Stepwise substitutions in a nanobody against PhoU

The target was the phosphate-specific transport system accessory protein PhoU from Sphingomonadaceae, and the binder was a nanobody; residues are numbered sequentially along each chain.

Target sequence: MNGDAKHTVTAFDDELEALRANILELGWRTSLAMTDAISALENRDQALARQVVTADRETDRLAAEVEAAAVNIIARRAPMADDLRVLVSAIKIAALLERTADYAKNIARRVPSITAKFPKKLRMVIGEMNDAAQAMLSDVVKAYAEADVALANEVCVRDDAVDDMHEALTAMLIEFMIESPDQISQAAHLLFVSKHLERIGDQATNIAEMVSYMATGEQPRIRDTGPDRLAA

Starting nanobody, the first template: EVKLVESGGGLVQPGGSLRLSCAASGSIRPFFPMGWYRQTPGKQRDLVADINYFGITNYGDSVKGRFTISRDNTKNTVYLQMNSLKPEDTAVYYCYGRLGKEAEYWGQGTQVTVSS

Predicted structure:
């Protein structure tokens, strides 16, 4: 009796740890995709860009594996409220990480459309946006792994910097289009790259909110304040 | 070519300290975990400590509280601070790193000797 219950609890802890390990792997793969996509863009490296797009299949598979495992655990074990929050948060965090990797893939997909080396000032801002988004992602994955709400809240504050860089880069790209009309097509693709990086910052803050929910049970979501709320 | 290069090994008295470092060289993506294993003659390699890309650490039971692992992702380098060294810590210390599930890399090892 006690041996069976203890054995069952040990197996549950192992399943939760395997789930956590897969989310950490997903976070690492997402970080690599972001680094490689921007490097491919800056160097016009179409081979590296194709590697980023191909590697997204493994990211998709891993996210689906996390969701399937979490659902299976819920169905078999009827977990208590705290453990249920961990499992629900794992599903949502895996989906948010997969979407982050999709934005990196979409950056990589624009590499063939970058036909000339773009100005150093634009490259520097794109690099700075990517560095900021990478740091946010790295910190929020660490916050997930350690249940560190303070770190998660700090990540949310840092998203303003990525938003500000997006606004600055938008203005710089409009000026570049005016000055170099023959490069409007690649400037438009760089505007999409900027938006993808801004969306990656958004995903990091969404993950940070799930970390807080997992640890405290409270959802600090402003969009739930009125009757016109979007469907959940 | 990806290589792991250890440094910092040597001879130290019991109770002393050493700091190991391991730098990855070559065209490198950040290793997911990096860390150290150690081996005494005739035994398997045992985990000493590792640290993943996000800074999450794992220690062997015999070194907890005495050893501290850290990493610098910008240099792709990992450090092991070894305090309160005992004769039992005498071994060859191997740097280890993993890229993905199938790509494992090992250094050539550095000798640590703790002796009176």

The structures and the effects on binding described here all came from a structure prediction model, and none was measured in a laboratory.

1. The first step combined two substitutions, R to H at position 29 in CDR1 and Y to F at position 53 in CDR2. The pair ranked far worse than the template, which was kept. In the template, the binder's R29 lay against the target's L32 and formed a salt bridge with its D36, while Y53 rested on the target's W28 and S31. The model could not place the variant with confidence, so its new contacts are unknown. The old contacts alone do not explain so large a drop, and the two substitutions were not separated.

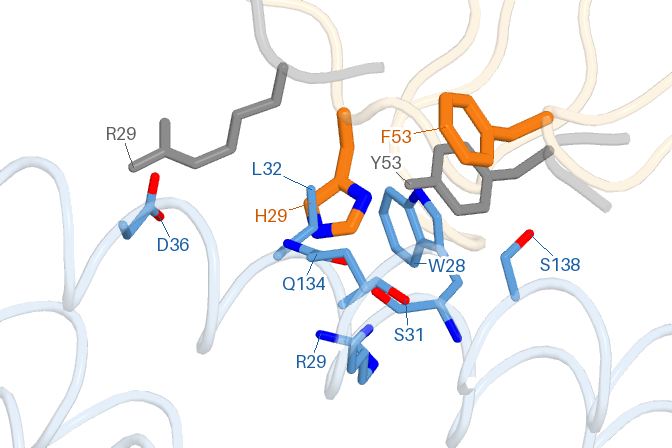
Close-up of R29H and Y53F laid onto the earlier design's pose, with the old side chains in gray, the new ones in orange and target residues including W28, S31, L32 and D36 in blue. The close-ups each come from a single predicted structure, whose polar contacts are dashed; the text goes by what most predictions agree on, which may be fewer bonds.

2. F to L at position 32 in CDR1 was then paired with E to D at position 102 in CDR3. Predicted affinity was far lower, and the template stayed as it was. The binder's F32 had sat against L24, E25 and W28 of the target, whereas E102 had held no steady contact with it. Leucine is greasy like phenylalanine but lacks the aromatic ring, and aspartate is a shorter acid than glutamate. With no reliable pose for the variant, the contacts did not show which change mattered.

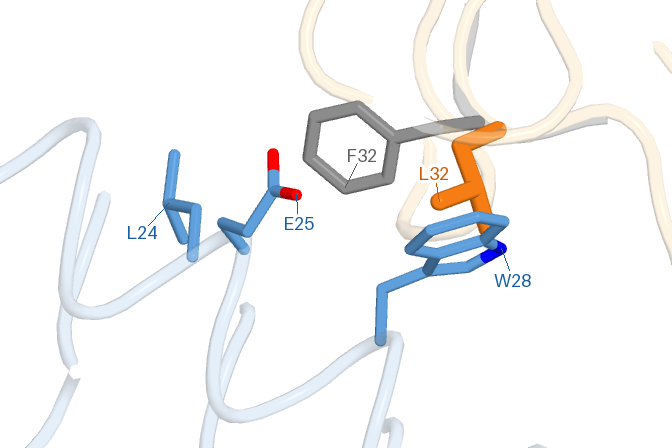
Close-up of F32L laid onto the earlier design's pose, with the target's L24, E25 and W28.

3. Three substitutions came next: R to S at position 29, Y to F at position 53, and R to K at position 98 in CDR3. Together they were predicted to diminish binding greatly, and the template was retained. The binder's R29 had paired its positive charge with the target's D36, Y53 had rested on W28 and S31, and R98 had only grazed E25. The variant's pose was unreliable. Serine is small and uncharged, so loss of the salt bridge to D36 may have contributed, but the trio was tested only as a whole.

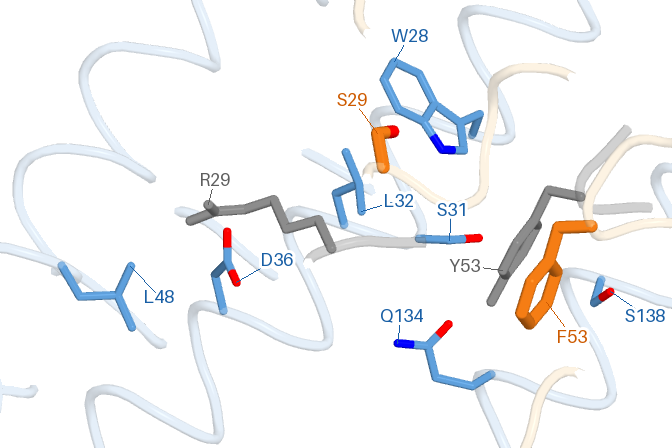
Close-up of Y53F and R29S laid onto the earlier design's pose, with target residues including W28, S31, L32 and D36.

4. This step joined F to I at position 32 with F to H at position 54 in CDR2. The variant ranked far worse, leaving the template unchanged. The binder's F54 had one of the broadest sets of contacts, touching L24, G27, W28, S138 and V141 of the target, and F32 lay nearby on L24, E25 and W28. No trustworthy pose was obtained for the variant. Histidine is smaller and more polar than phenylalanine, which probably suited this largely greasy pocket less well, although the isoleucine may also have played a part.

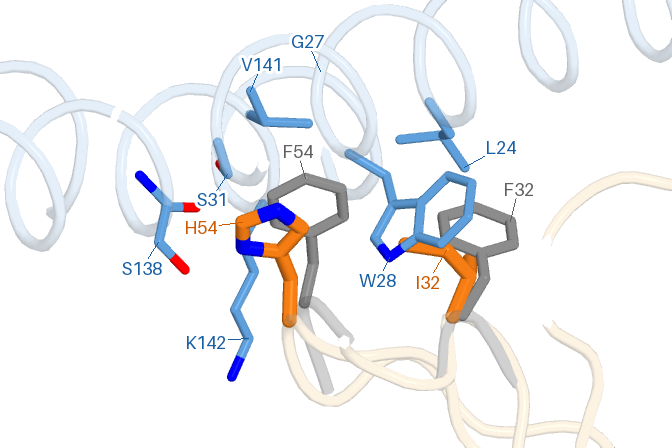
Close-up of F54H and F32I laid onto the earlier design's pose, with target residues including L24, W28, S138 and V141.

5. R to H at position 29, G to D at position 55 in CDR2 and K to R at position 101 in CDR3 were introduced together. Predicted affinity was higher, and this variant became the new template. H29 still lay against the target's L32 and D36, exchanging the salt bridge to D36 for a hydrogen bond. D55 came only marginally near K142. The largest gain in contacts was at position 101: K101 had merely brushed the target's E25 and R29, whereas R101 hydrogen-bonded to N22 and formed salt bridges with E25 and E65, despite lying close to the like-charged R61. Pairing a positive side chain with two acids probably helped, but the three changes were never separated.

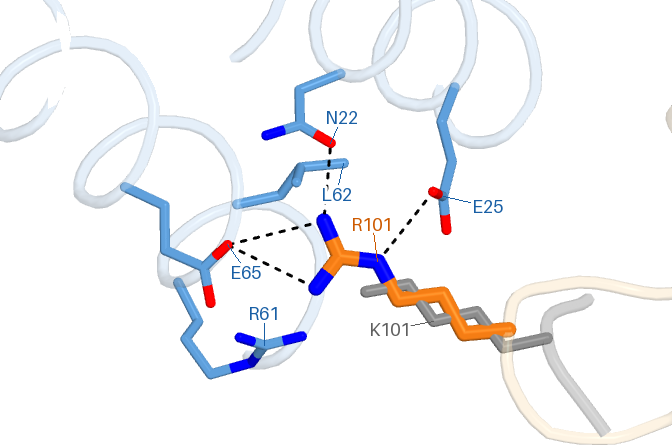
Close-up of K101R with the target's N22, E25, R61, L62 and E65.

6. In CDR3, L to Q at position 99 was combined with R to P at position 101. The pair was predicted to hurt binding badly, so the template stood. The binder's L99 had made only slight contact with the target's W28, while R101 had supplied the hydrogen bond to N22 and the salt bridges to E25 and E65. The variant could not be placed reliably. Proline carries no charge and cannot form those salt bridges, a likely part of the loss, though glutamine's share is unknown.

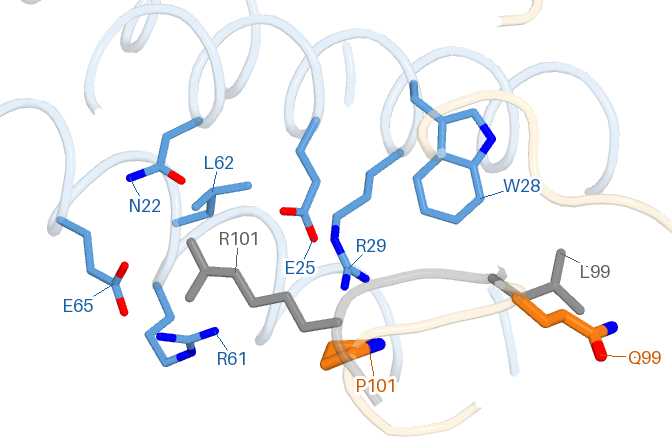
Close-up of R101P and L99Q laid onto the earlier design's pose, with target residues including N22, E25, W28 and E65.

7. F to L at position 32, Y to F at position 53 and L to E at position 99 were tried as a set. It ranked far worse than the template, which was carried forward unaltered. F32 had contacted the target's L24, E25 and W28, Y53 had covered W28 and S31, and L99 had lightly touched W28. The model gave no dependable pose for the new side chains. Glutamate puts a negative charge where a greasy side chain had been, a plausible source of trouble, but this step alone could not single it out.

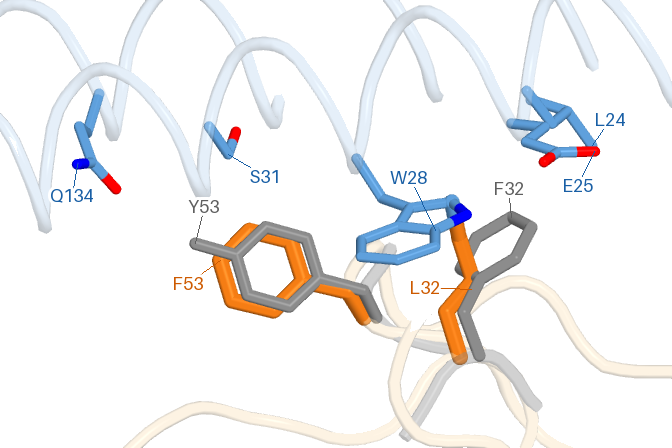
Close-up of F32L and Y53F with the target's L24, E25, W28, S31 and Q134.

8. Two phenylalanines were replaced at once, F to M at position 32 and F to L at position 54. Predicted affinity fell far below that of the template, which remained in place. The binder's F54 had spread over L24, G27, W28, S138 and V141 of the target, and F32 over L24, E25 and W28. The variant's pose was too uncertain to read. Both replacements are greasy but not aromatic, so losing the large ring at position 54 may have mattered; the change at position 32 clouds that reading.

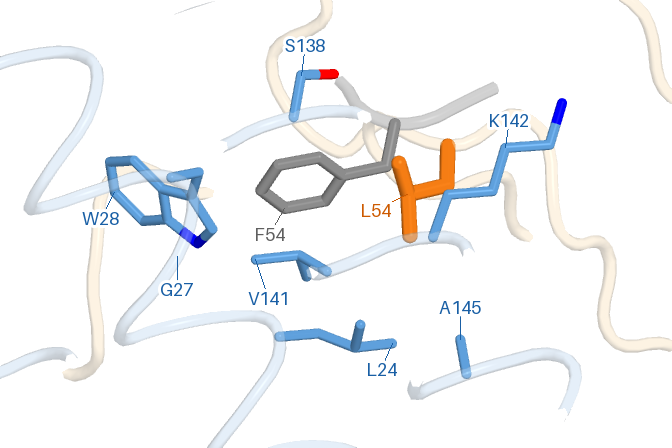
Close-up of F54L with target residues including L24, G27, W28, S138 and V141.

9. F to L at position 32 and Y to F at position 53 were made without any other change. The pair was predicted to boost binding and became the template. L32 kept the contacts with the target's E25 and W28 but gave up L24, and F53 still rested on W28 and S31. Elsewhere, I56 lost its contact with L24 and R101 its salt bridge with E25. The contacts therefore do not explain the gain. The step does clarify step 7, which had added only L to E at position 99 to this same pair on the same template: that glutamate accounted for the predicted loss there.

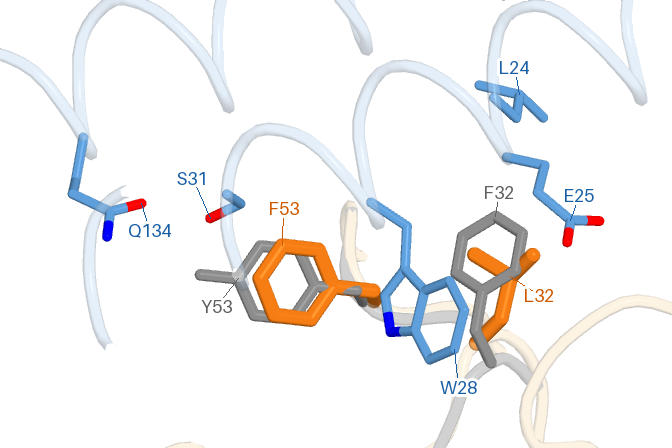
Close-up of F32L and Y53F with the target's L24, E25, W28, S31 and Q134.

10. L to R at position 32 was paired with G to V at position 100 in CDR3. The result ranked far worse, and the template was not replaced. The binder's L32 had lain against the target's E25 and W28, and G100 had come only slightly into contact with E25, W28 and R29. No firm pose emerged for the variant. Arginine is larger and charged, and valine adds bulk where glycine had no side chain; crowding is a possible reason, but neither effect was isolated.

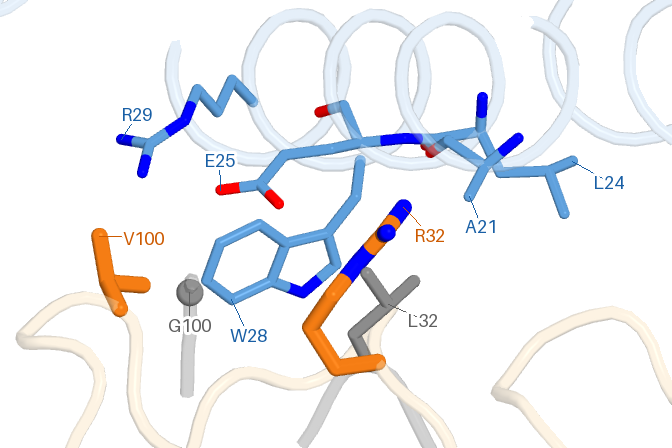
Close-up of G100V and L32R laid onto the earlier design's pose, with target residues including L24, E25, W28 and R29.

11. The next pair lay in CDR2: F to M at position 53 and F to G at position 54. It was expected to weaken binding severely, and the template was left alone. F53 had rested on the target's W28 and S31, and F54 had filled the space beside L24, G27, W28, S138 and V141. The modelled pose of the variant was not reliable. Glycine has no side chain with which to replace the ring of F54, a likely cause of at least part of the drop.

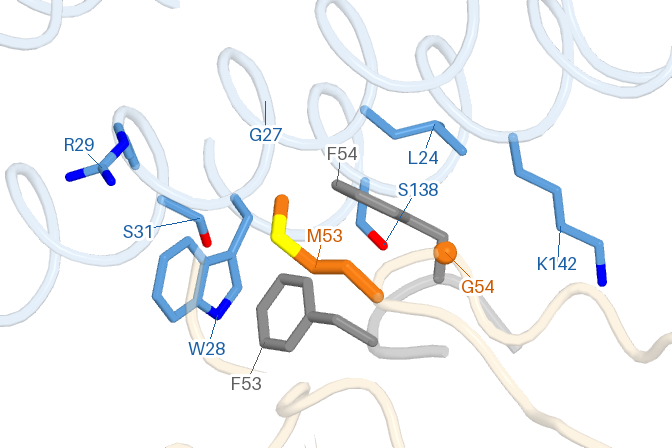
Close-up of F54G and F53M laid onto the earlier design's pose, with target residues including L24, G27, W28, S31 and S138.

12. P to A at position 30 in CDR1 was combined with L to F at position 99. Predicted affinity was much lower, and the template was kept. This time the new contacts could be read. P30 had made a backbone hydrogen bond to the target's W28 and lain against its L32; A30 retained only a faint contact with W28. F99, by contrast, settled more firmly on W28 than L99 had, and R101 regained a salt bridge with E25. The losses around position 30 may have outweighed these gains, though the effect of F99 was not tested separately.

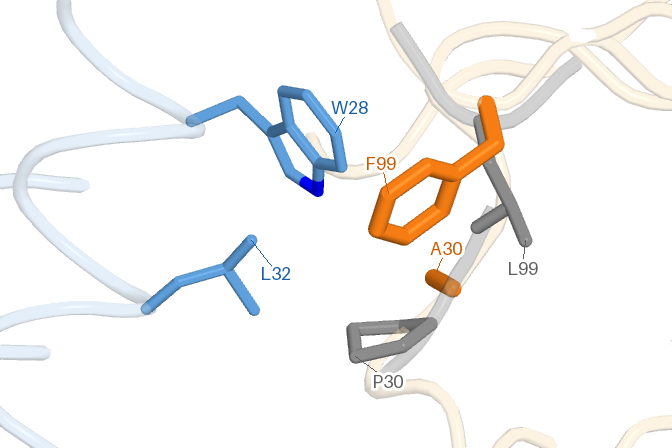
Close-up of P30A and L99F with the target's W28 and L32.

13. Three substitutions were made together: F to Y at position 53, I to L at position 56 in CDR2, and L to I at position 99. They ranked far worse than the template, which again went forward. Y53 kept the contacts with the target's W28 and S31. I56 had touched only K142, while L56 reached L24, K142, A145 and E146, and I99 sat more firmly on W28 than L99 had. Contacts were thus kept or gained while predicted binding fell, and nothing in them explains why.

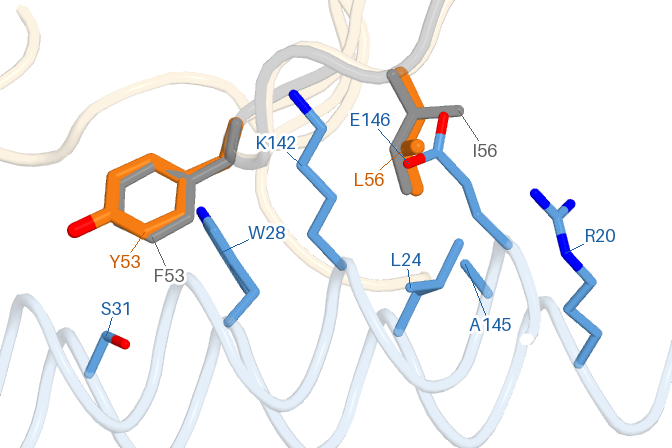
Close-up of I56L and F53Y with target residues including L24, W28, S31, K142, A145 and E146.

14. P to L at position 33 in CDR1 was joined to R to K at position 98. The pair ranked better than the template and replaced it. Neither proline nor leucine at position 33 held a steady contact with the target. R98 had formed a salt bridge with the target's E25, and K98 lost it although lysine is also positively charged. The direct contacts do not account for the improvement, and the two changes were not separated.

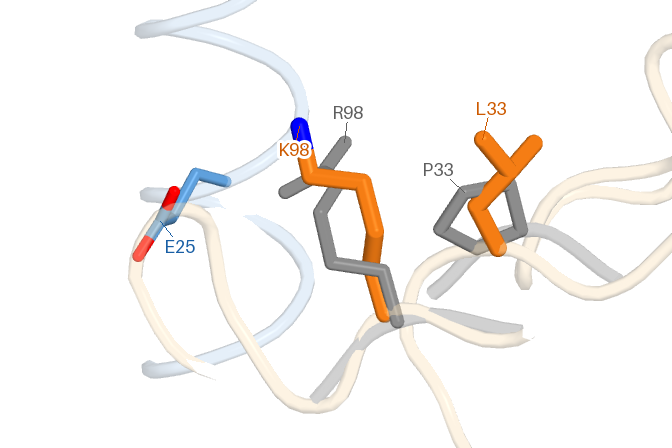
Close-up of R98K and P33L with the target's E25.

The design from step 14 was the best overall, and it ranked far better than the starting nanobody.

Final sequence: EVKLVESGGGLVQPGGSLRLSCAASGSIHPFLLMGWYRQTPGKQRDLVADINFFDITNYGDSVKGRFTISRDNTKNTVYLQMNSLKPEDTAVYYCYGKLGREAEYWGQGTQVTVSS

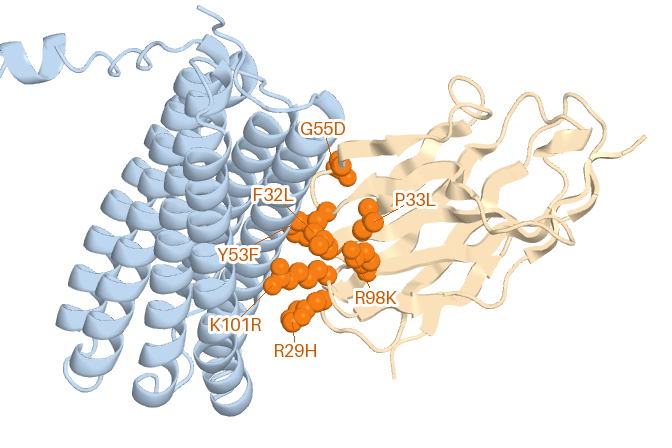
The whole final complex, with the target in pale blue, the binder in pale orange and the side chains that differ from the start shown as orange spheres.

What this target wants from a binder

The predictions favor a greasy surface around the target's W28, bordered by polar and charged partners for its acids. Position 54 carries the broadest greasy contact and is best left as phenylalanine: histidine, leucine and glycine all appeared in variants that ranked far worse, though always beside another change. Position 53 suits phenylalanine, and position 32 suits leucine; isoleucine, methionine and arginine at position 32 came only in losing pairs. Proline at position 30 is worth keeping for its contacts with W28 and the target's L32.

Near the target's D36, histidine at position 29 served in the best design. Arginine at position 101 is favored beside N22, E25 and E65, and proline there is a poor prospect. Leucine is the safest choice at position 99. Glutamate is the clearest substitution to avoid there, since a comparison isolated its predicted harm; glutamine, phenylalanine and isoleucine also lost, but in company. Lysine at position 98 appeared in both losing and winning sets, so its own effect remains open. Finally, added contacts did not guarantee a better rank, and some gains came without any.